The target is a DUF4440 domain-containing protein from Cytophagales.

Target sequence: MRHLLCLIVLLALAQSSMAQTAADRQEVLGILKRQNNDWNAGRVEQFMVGYWPSDSLTFVGKAGITYGYAATLANYKKRYPDRASMGTLAFTILKVDFPGPNVAYVIGKWHLTRPQIGDVGGHFTLLWRKINGRWLIVSDHSS

Starting antibody Fv, numbered sequentially along each chain: VH: QITLKESGPTLVKPTQTLTLTCTFSGFSLTTIFVGVSWIRQPPGKALEWLALIDWDGSTDNNPSLKSRLTVTKDTSKNQVVLTMTNMDPVDTATYYCARTYYGDFFDYWGQGTLVTVSS VL: DIQMTQSPSSLSTSVGDRVTITCRASQGIYVFVAWYQQKPGKAPKLLIYEASKLQSGVASRFSGSGSGTDFTFTISSLQPEDVATYFCQQEFDAPLTFGQGTKLEIK

A model of the two together, with the target as the first chain:
């Protein structure tokens, strides 16, 4: 009786964990797709909604590290001031891992199609945390 | 306590410009991820999103009405203003302002104001 | 634009019954669906966001599920105060769009 009850509880916990991971994966992928759509509509502020709104956000690029949400948004606006510079964004997702229930790690590629000023692209790694029930990018390393 | 309230004329003649003011309290439109949207509901019909204004002043208008809509804000007065030109009887609806969170969904709504467009 | 189609358009059932309402998106929207309750003459009230996340202060008898194009809203045990029209809304891409609504009544 007791060992059968323990087995039933373990099976229920495993099924719940698998369902939560699937939902979490859909949320992370969906946020990335919404960012792609927002960028392509010229909505830089909406693109930033995927990021952690904190002074502790880190963005690592070619010029080094930027600390904070406000500074990261300002850098995006400075680097991509108009539709021609923003271009048409495409993400290619290479890896999606969940090292823990509130931690995600994503590796991908980005590409900007810019007919007037030339294409650019690179790779990114994204560290995500589930904060107050929402997945947010807490660290972005883009090359 | 978060509240929003719509104010403005309840009767407008065809071709006139409608101006509605949303006055809110319990939050600031300078808070990151927070915005205010305008949504309307014609009698007995589905809700239609009209426009959004974000914490940084960026706006996004429903493309079907884009040239007719202007949204502005006064963060010091906790107000958002919708202007809609060239009103027509088909624009008769209850107009809501709502707090938009993450630009995605509407977590707090005003009570709404019915605007009737008729000669 | 992303169209949201609800089923059924109306539903009459008894207190204590399980209620299920479905919403279909015209394209994949991952988990980005919100559900609202609207009582006659009142503004909508947010119940569920991101398909399954319960808004603060909302009773636990309300739940949501689904991903991709097919989404389900459930009231586990209908209460008299749940008489209302229920709407889904896609949270995925502008213009944000709503389902046509499902009118819920008690027999």
């Amino acid at each position: 009786m007791r060992h059968l009850l323990c087995l039933i509880v373990l099976l229920a916990l495993a099924q719940s964990s698998m369902a939560q991971t699937a939902a979490d994966r859909q949320e992370v992928l969906g946020i990335l797709k919404r960012q792609n759509n927002d960028w392509n509509a010229g909505r830089v502020e909406q693109f930033m909604v995927g990021y952690w709104p904190s002074d502790s956000l880190t963005f690592v690029g070619k010029a080094g590290i930027t600390y904070g949400y406000a500074a990261t948004l300002a850098n995006y606006k400075k680097r991509y001031p108009d539709r021609a510079s923003m271009g048409t964004l495409a993400f290619t997702i290479l890896k999606v891992d969940f090292p823990g229930p509130n931690v995600a790690y994503v590796i991908g590629k980005w590409h900007l199609t810019r007919p007037q000023i030339g294409d650019v692209g690179g790779h990114f790694t994204l560290l995500w945390r589930k904060i107050n029930g929402r997945w947010l990018i807490v660290s972005d390393h883009s090359s | 306590q978060i509240t929003l309230k719509e104010s403005g004329p309840t009767l407008v003649k065809p071709t006139q410009t409608l101006t509605l003011t949303c006055t809110f309290s319990g939050f600031s439109l300078t808070t990151i991820f927070v915005g205010v949207s305008w949504i309307r509901q014609p009698p007995g019909k589905a809700l239609e999103w009209l426009a959004l204004i974000d914490w940084d002043g960026s706006t996004d208008n429903n493309p079907s009405l884009k040239s007719r809509l202007t949204v502005t804000k006064d963060t010091s007065k906790n107000q958002v203003v919708l202007t809609m030109t060239n009103m027509d009887p088909v624009d008769t609806a209850t107009y809501y302002c709502a707090r938009t969170y993450y630009g995605d969904f509407f977590d707090y709504w005003g009570q709404g104001t019915l605007v009737t467009v008729s000669s | 634009d992303i169209q949201m189609t609800q089923s059924p358009s109306s539903l009459s059932t008894s207190v204590g019954d399980r209620v299920t309402i479905t919403c279909r998106a015209s394209q994949g929207i991952y988990v980005f669906v919100a559900w609202y309750q609207q009582k006659p003459g009142k503004a909508p009230k947010l119940l569920i966001y991101e398909a399954s996340k319960l808004q603060s202060g909302v009773a636990s008898r309300f739940s949501g599920s689904g991903s991709g194009t097919d989404f389900t809203f459930t009231i586990s045990s209908l209460q008299p105060e749940d008489v209302a029209t229920y709407f889904c809304q896609q949270e995925f891409d502008a213009p944000l769009t709503f389902g046509q609504g499902t009118k819920l009544e008690i027999k």

All structures and outcomes here are computed predictions, and none has been tested by experiment.

## Step 1: heavy W55Y

Binding-wise, the heavy W55Y variant is predicted to be essentially unchanged. In CDR-H2, the tryptophan lies against target E45 and V49. Tyrosine trades that packing for a hydrogen bond to target Y69, while heavy D54 loses its hydrogen bond to target Q46. The exchange seems roughly even, and the starting design remains the baseline.

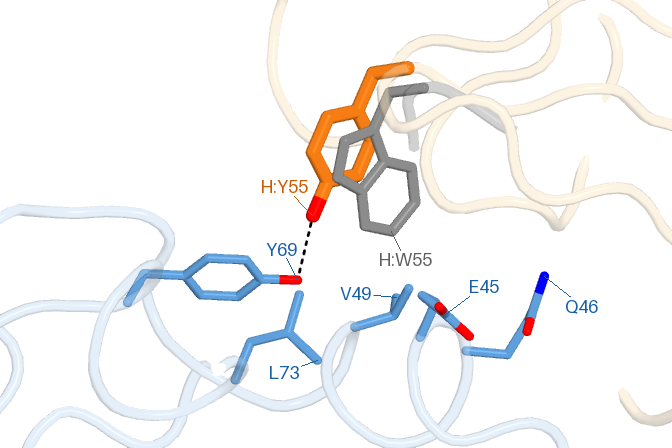
Heavy W55Y, with the old side chain in gray, the new one in orange, and target E45, Q46, V49 and Y69 in blue. The close-ups each come from a single predicted structure, whose polar contacts are dashed; a bond that most other predictions lack is treated as absent in the text.

## Step 2: heavy D56T

The heavy D56T variant is predicted to bind the target better. This CDR-H2 aspartate sits against target E45, putting two negative charges close together. Threonine keeps the contact without the charge, so relief of repulsion is the likely explanation. The change joins the baseline.

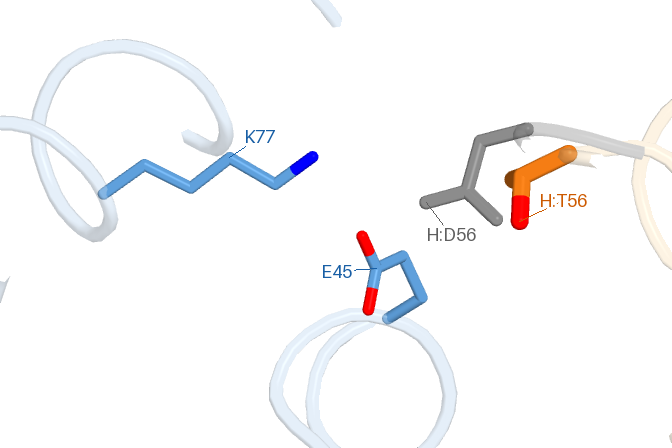
Heavy D56T, shown with target E45 and K77.

## Step 3: heavy Y101E

The heavy Y101E change decreases the antibody's predicted affinity. The CDR-H3 tyrosine only grazes target R134, whereas glutamate makes both a salt bridge and a backbone hydrogen bond to it. However, heavy D104 and light E50 lose their own salt bridges to that arginine. The new acid may disturb more in its surroundings than it contributes, and the baseline keeps tyrosine.

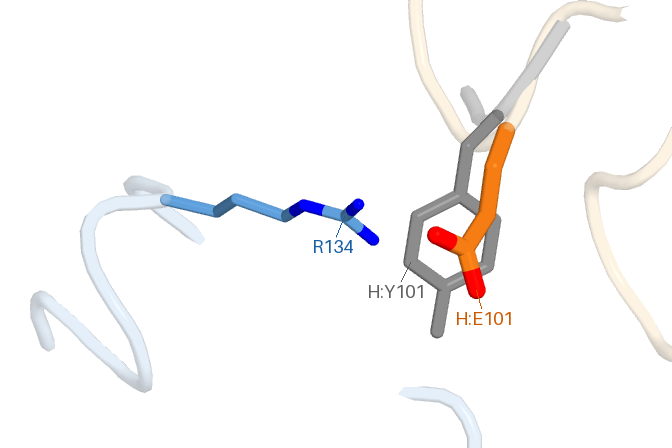
Heavy Y101E, shown with target R134.

## Step 4: heavy W55E/light Y30L

In predicted binding, the heavy W55E/light Y30L variant is severely impaired. In the baseline, heavy W55 rests on target V49, and light Y30 in CDR-L1 covers Q26, L29, G30 and K33 on a target helix. The variant cannot be placed reliably on the target, so there are no new contacts to interpret. Removing two aromatic contacts at once could explain the loss, but their shares cannot be separated. Neither change is kept.

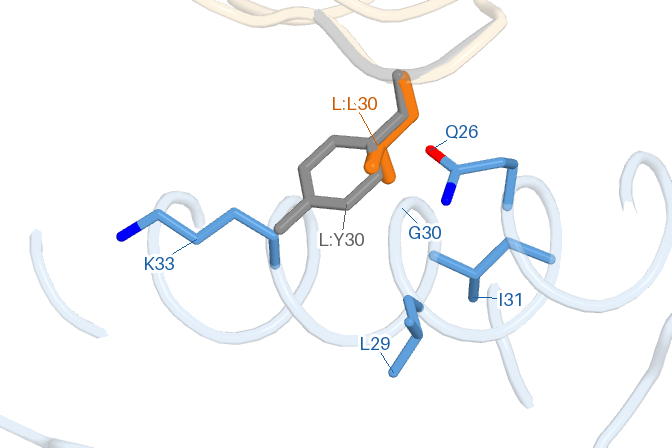
Light Y30L, with the variant superposed on the baseline pose beside target Q26, L29, G30, I31 and K33.

## Step 5: heavy D60Q/light K53N

The heavy D60Q/light K53N variant is expected to bind about as well as the baseline. In CDR-H2, glutamine settles against target R43, which heavy D60 only brushes in this baseline. In CDR-L2, asparagine gives up the lysine's salt bridge to target E27 and its hydrogen bond to the backbone of target G133. A gain may offset a loss, or both may matter little. The baseline stays as it is.

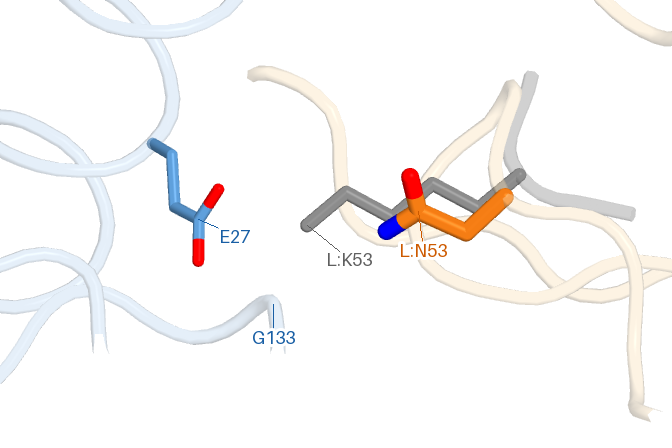
Light K53N, shown with target E27 and G133.

## Step 6: heavy D104Y

The heavy D104Y change increases the computed affinity for the target. The CDR-H3 aspartate forms salt bridges with target R34 and R134. Tyrosine instead lies against target R34 and Q46 and hydrogen-bonds to target D38.

Nearby, heavy Y102 gains a backbone hydrogen bond to target Q46 and a hydrogen bond to target R134. Heavy W55 picks up target E45, although heavy D54 loses its bond to Q46. Broader packing and new hydrogen bonds apparently outweigh two salt bridges, which is plausible because charged groups pay heavily to shed water. The change is carried forward.

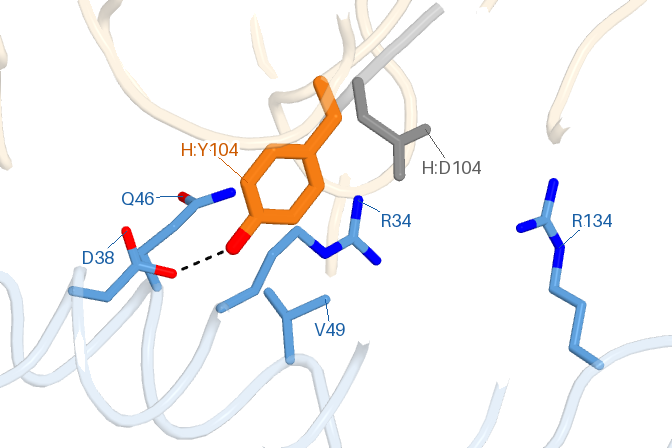
Heavy D104Y, shown with target R34, D38, Q46, V49 and R134.

## Step 7: heavy Y102G/light A94Y

Binding-wise, the heavy Y102G/light A94Y variant is modelled as improved. Glycine in CDR-H3 keeps the backbone hydrogen bond to target Q46 but sheds the tyrosine's contacts with target V49 and R134. In CDR-L3, where alanine hardly reaches target R43, the new tyrosine packs against R43 and Q46 and hydrogen-bonds to the latter.

Heavy Y101 now rests on target R134, while light E50 loses its salt bridge to that residue and heavy W55 loses contact with target E45. The added tyrosine could supply the gain, or glycine could let its loop settle, but neither is tested alone. Both enter the baseline.

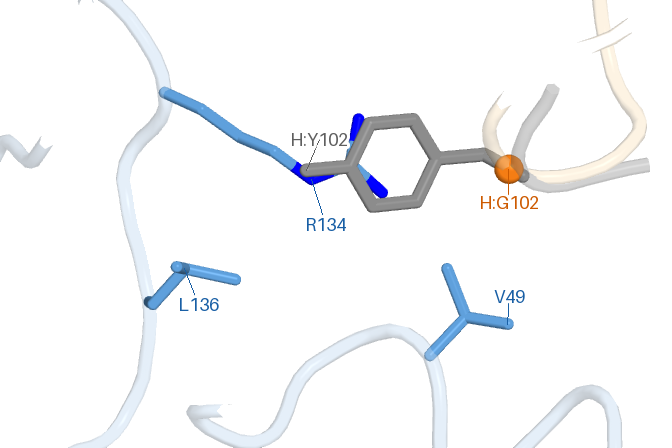
Heavy Y102G, shown with target V49, R134 and L136.

## Step 8: light Y30G

The light Y30G variant is predicted to bind the target worse. The tyrosine spans target Q26, L29, G30 and K33, whereas glycine makes no lasting contact, and light F32 also loses touch with target I31. Because target G30 has no side chain, this helix probably offers a shallow seat for a flat ring, which now goes unfilled. Tyrosine stays.

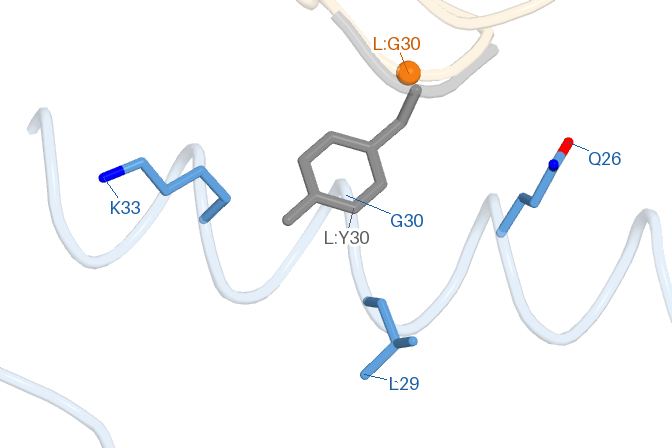
Light Y30G, shown with target Q26, L29, G30 and K33.

## Step 9: light Y30F

The light Y30F change does not appreciably alter predicted affinity. Phenylalanine covers the same target residues as tyrosine: Q26, L29, G30 and K33. Taken with the glycine result, this suggests that the ring does the work and the hydroxyl is dispensable. The baseline retains tyrosine.

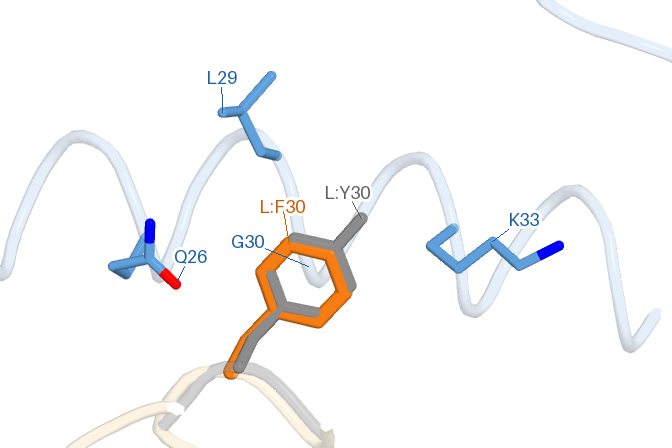
Light Y30F, shown with target Q26, L29, G30 and K33.

## Step 10: heavy T56K

In computed binding, the heavy T56K variant is about level with the baseline. Lysine lies against target E45 as threonine does, and heavy W55 regains contact with that glutamate. Despite the opposite charges, no salt bridge appears. The benefit at this position therefore seems to come from removing the acid, with little more to be had from a positive charge. Threonine stays.

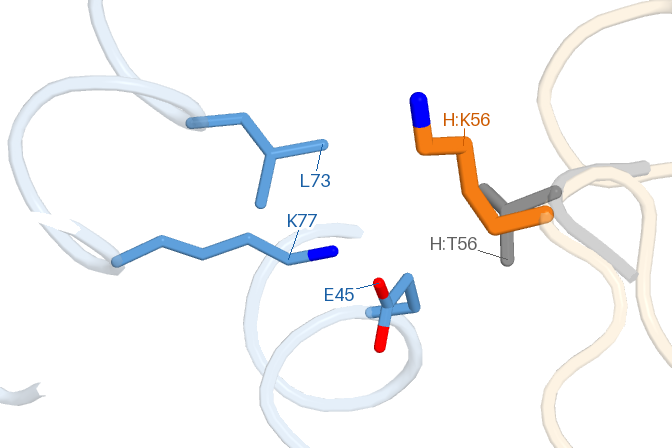
Heavy T56K, shown with target E45, L73 and K77.

## Step 11: heavy D54H

The heavy D54H variant is expected to bind the target about as well. The CDR-H2 aspartate only skims target E45, while histidine contacts E45 and Q46 and hydrogen-bonds to Q46. Heavy F33 also reaches target M48, and heavy T56 gains a hydrogen bond to E45.

Meanwhile, heavy W55 swaps target V49 for E45, and heavy D60 loses a salt bridge to target R43. This looks like a redistribution of contacts with no net benefit, and the change is not adopted.

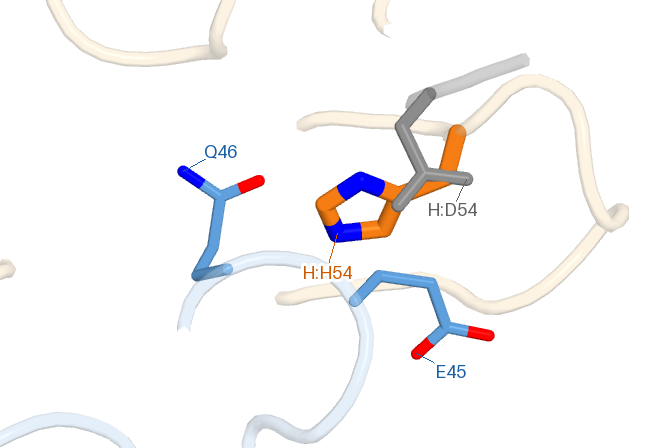
Heavy D54H, shown with target E45 and Q46.

## Step 12: heavy G102L

The heavy G102L change leaves the modelled affinity about where it is. Leucine preserves the backbone hydrogen bond to target Q46 and adds packing against target V49 and R134, while heavy W55 gains target E45. In exchange, heavy I32 leaves target P53, heavy Y101 leaves R134, and light Y94 loses its hydrogen bond to Q46. A larger side chain fits here, but seemingly at its neighbours' expense. Glycine remains in the baseline.

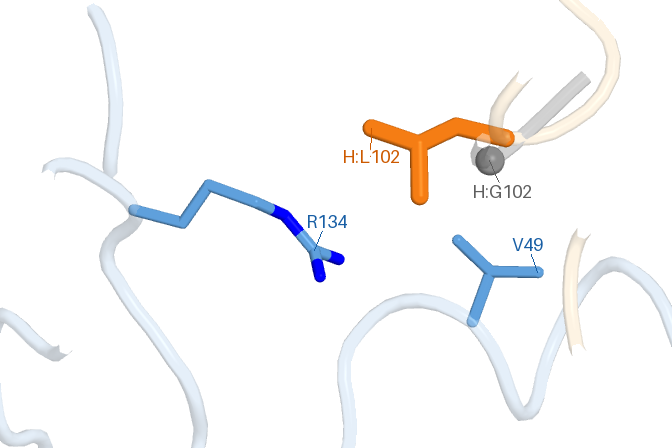
Heavy G102L, shown with target V49 and R134.

## Step 13: heavy Y101D

Binding-wise, the heavy Y101D variant is predicted to be impaired. Aspartate replaces the ring's packing against target R134 with a backbone hydrogen bond. Heavy W55 gains target E45, but heavy G102 loses its bond to target Q46 and light F32 its contact with target I31.

Both acids tried here thus disrupt contacts elsewhere, despite the inviting arginine nearby. The tyrosine may help hold CDR-H3 and its neighbours in a favorable arrangement, and it is retained.

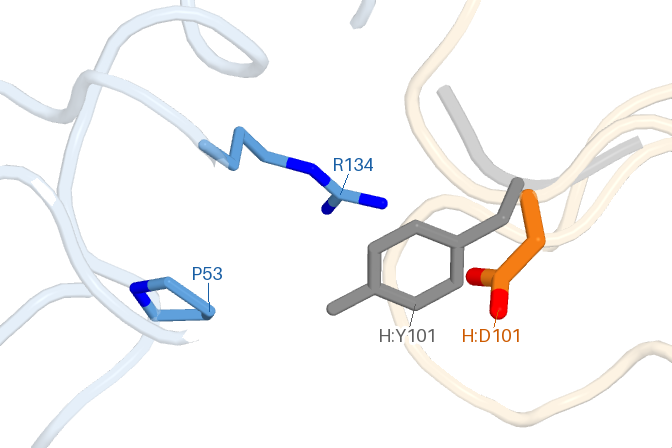
Heavy Y101D, shown with target P53 and R134.

## Step 14: heavy S58Y/light K53Q

The heavy S58Y/light K53Q variant is computed to bind the target worse. In CDR-H2, a serine that scarcely meets target E45 becomes a tyrosine resting on target R43. Light Q53 makes no stable contact, forfeiting the lysine's links to target E27 and G133. Those links also disappear in step 5 without a net cost, so the contacts do not settle which change is responsible. Neither is kept.

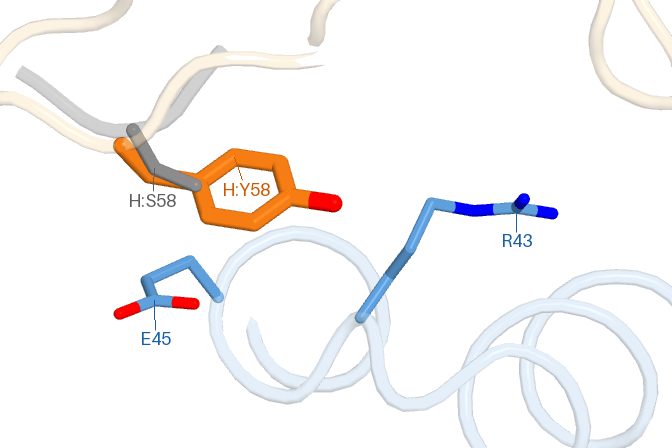
Heavy S58Y, shown with target R43 and E45.

## The best design and what the target favors

The best design carries heavy D56T/Y102G/D104Y and light A94Y. It is predicted to bind far better than the start, with a confidently modelled interface.

Final sequence: VH: QITLKESGPTLVKPTQTLTLTCTFSGFSLTTIFVGVSWIRQPPGKALEWLALIDWTGSTDNNPSLKSRLTVTKDTSKNQVVLTMTNMDPVDTATYYCARTYGGYFFDYWGQGTLVTVSS VL: DIQMTQSPSSLSTSVGDRVTITCRASQGIYVFVAWYQQKPGKAPKLLIYEASKLQSGVASRFSGSGSGTDFTFTISSLQPEDVATYFCQQEFDYPLTFGQGTKLEIK

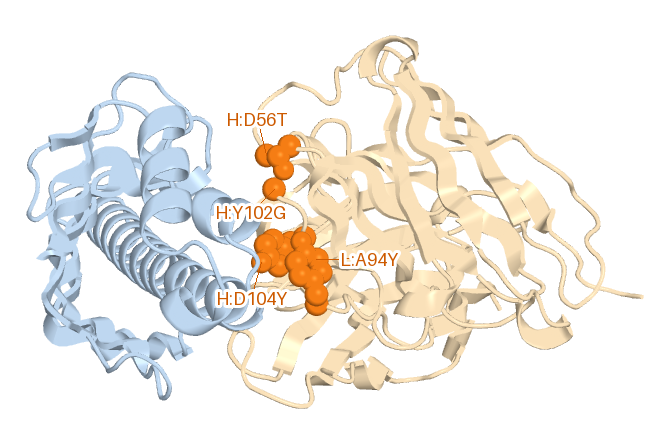
The whole final complex, with the target in pale blue, the antibody in pale orange, and side chains that differ from the start as orange spheres.

The predictions favor aromatic side chains laid across the target's helices. Light position 30 does equally well with tyrosine or phenylalanine over target Q26 to K33. Heavy Y104 combines packing on target R34 and Q46 with a hydrogen bond to D38, and light Y94, favored together with heavy G102, engages target R43 and Q46. Heavy I32, F33 and W55 cover the target's V49, P53 and Y69 patch, and light F32 and F92 flank target R34, though of these only W55 is varied.

Elsewhere there is some latitude. Heavy 55 tolerates tyrosine, heavy 56 takes threonine or lysine beside target E45, and heavy 102 accepts glycine or leucine, both keeping the backbone bond to target Q46.

The predictions argue against an acid at heavy 56, an acid in place of heavy Y101, and stripping the side chain from light 30. Although target R34 and R134 seem to invite negative charges, tyrosine is favored over the acids tried at both heavy 101 and heavy 104.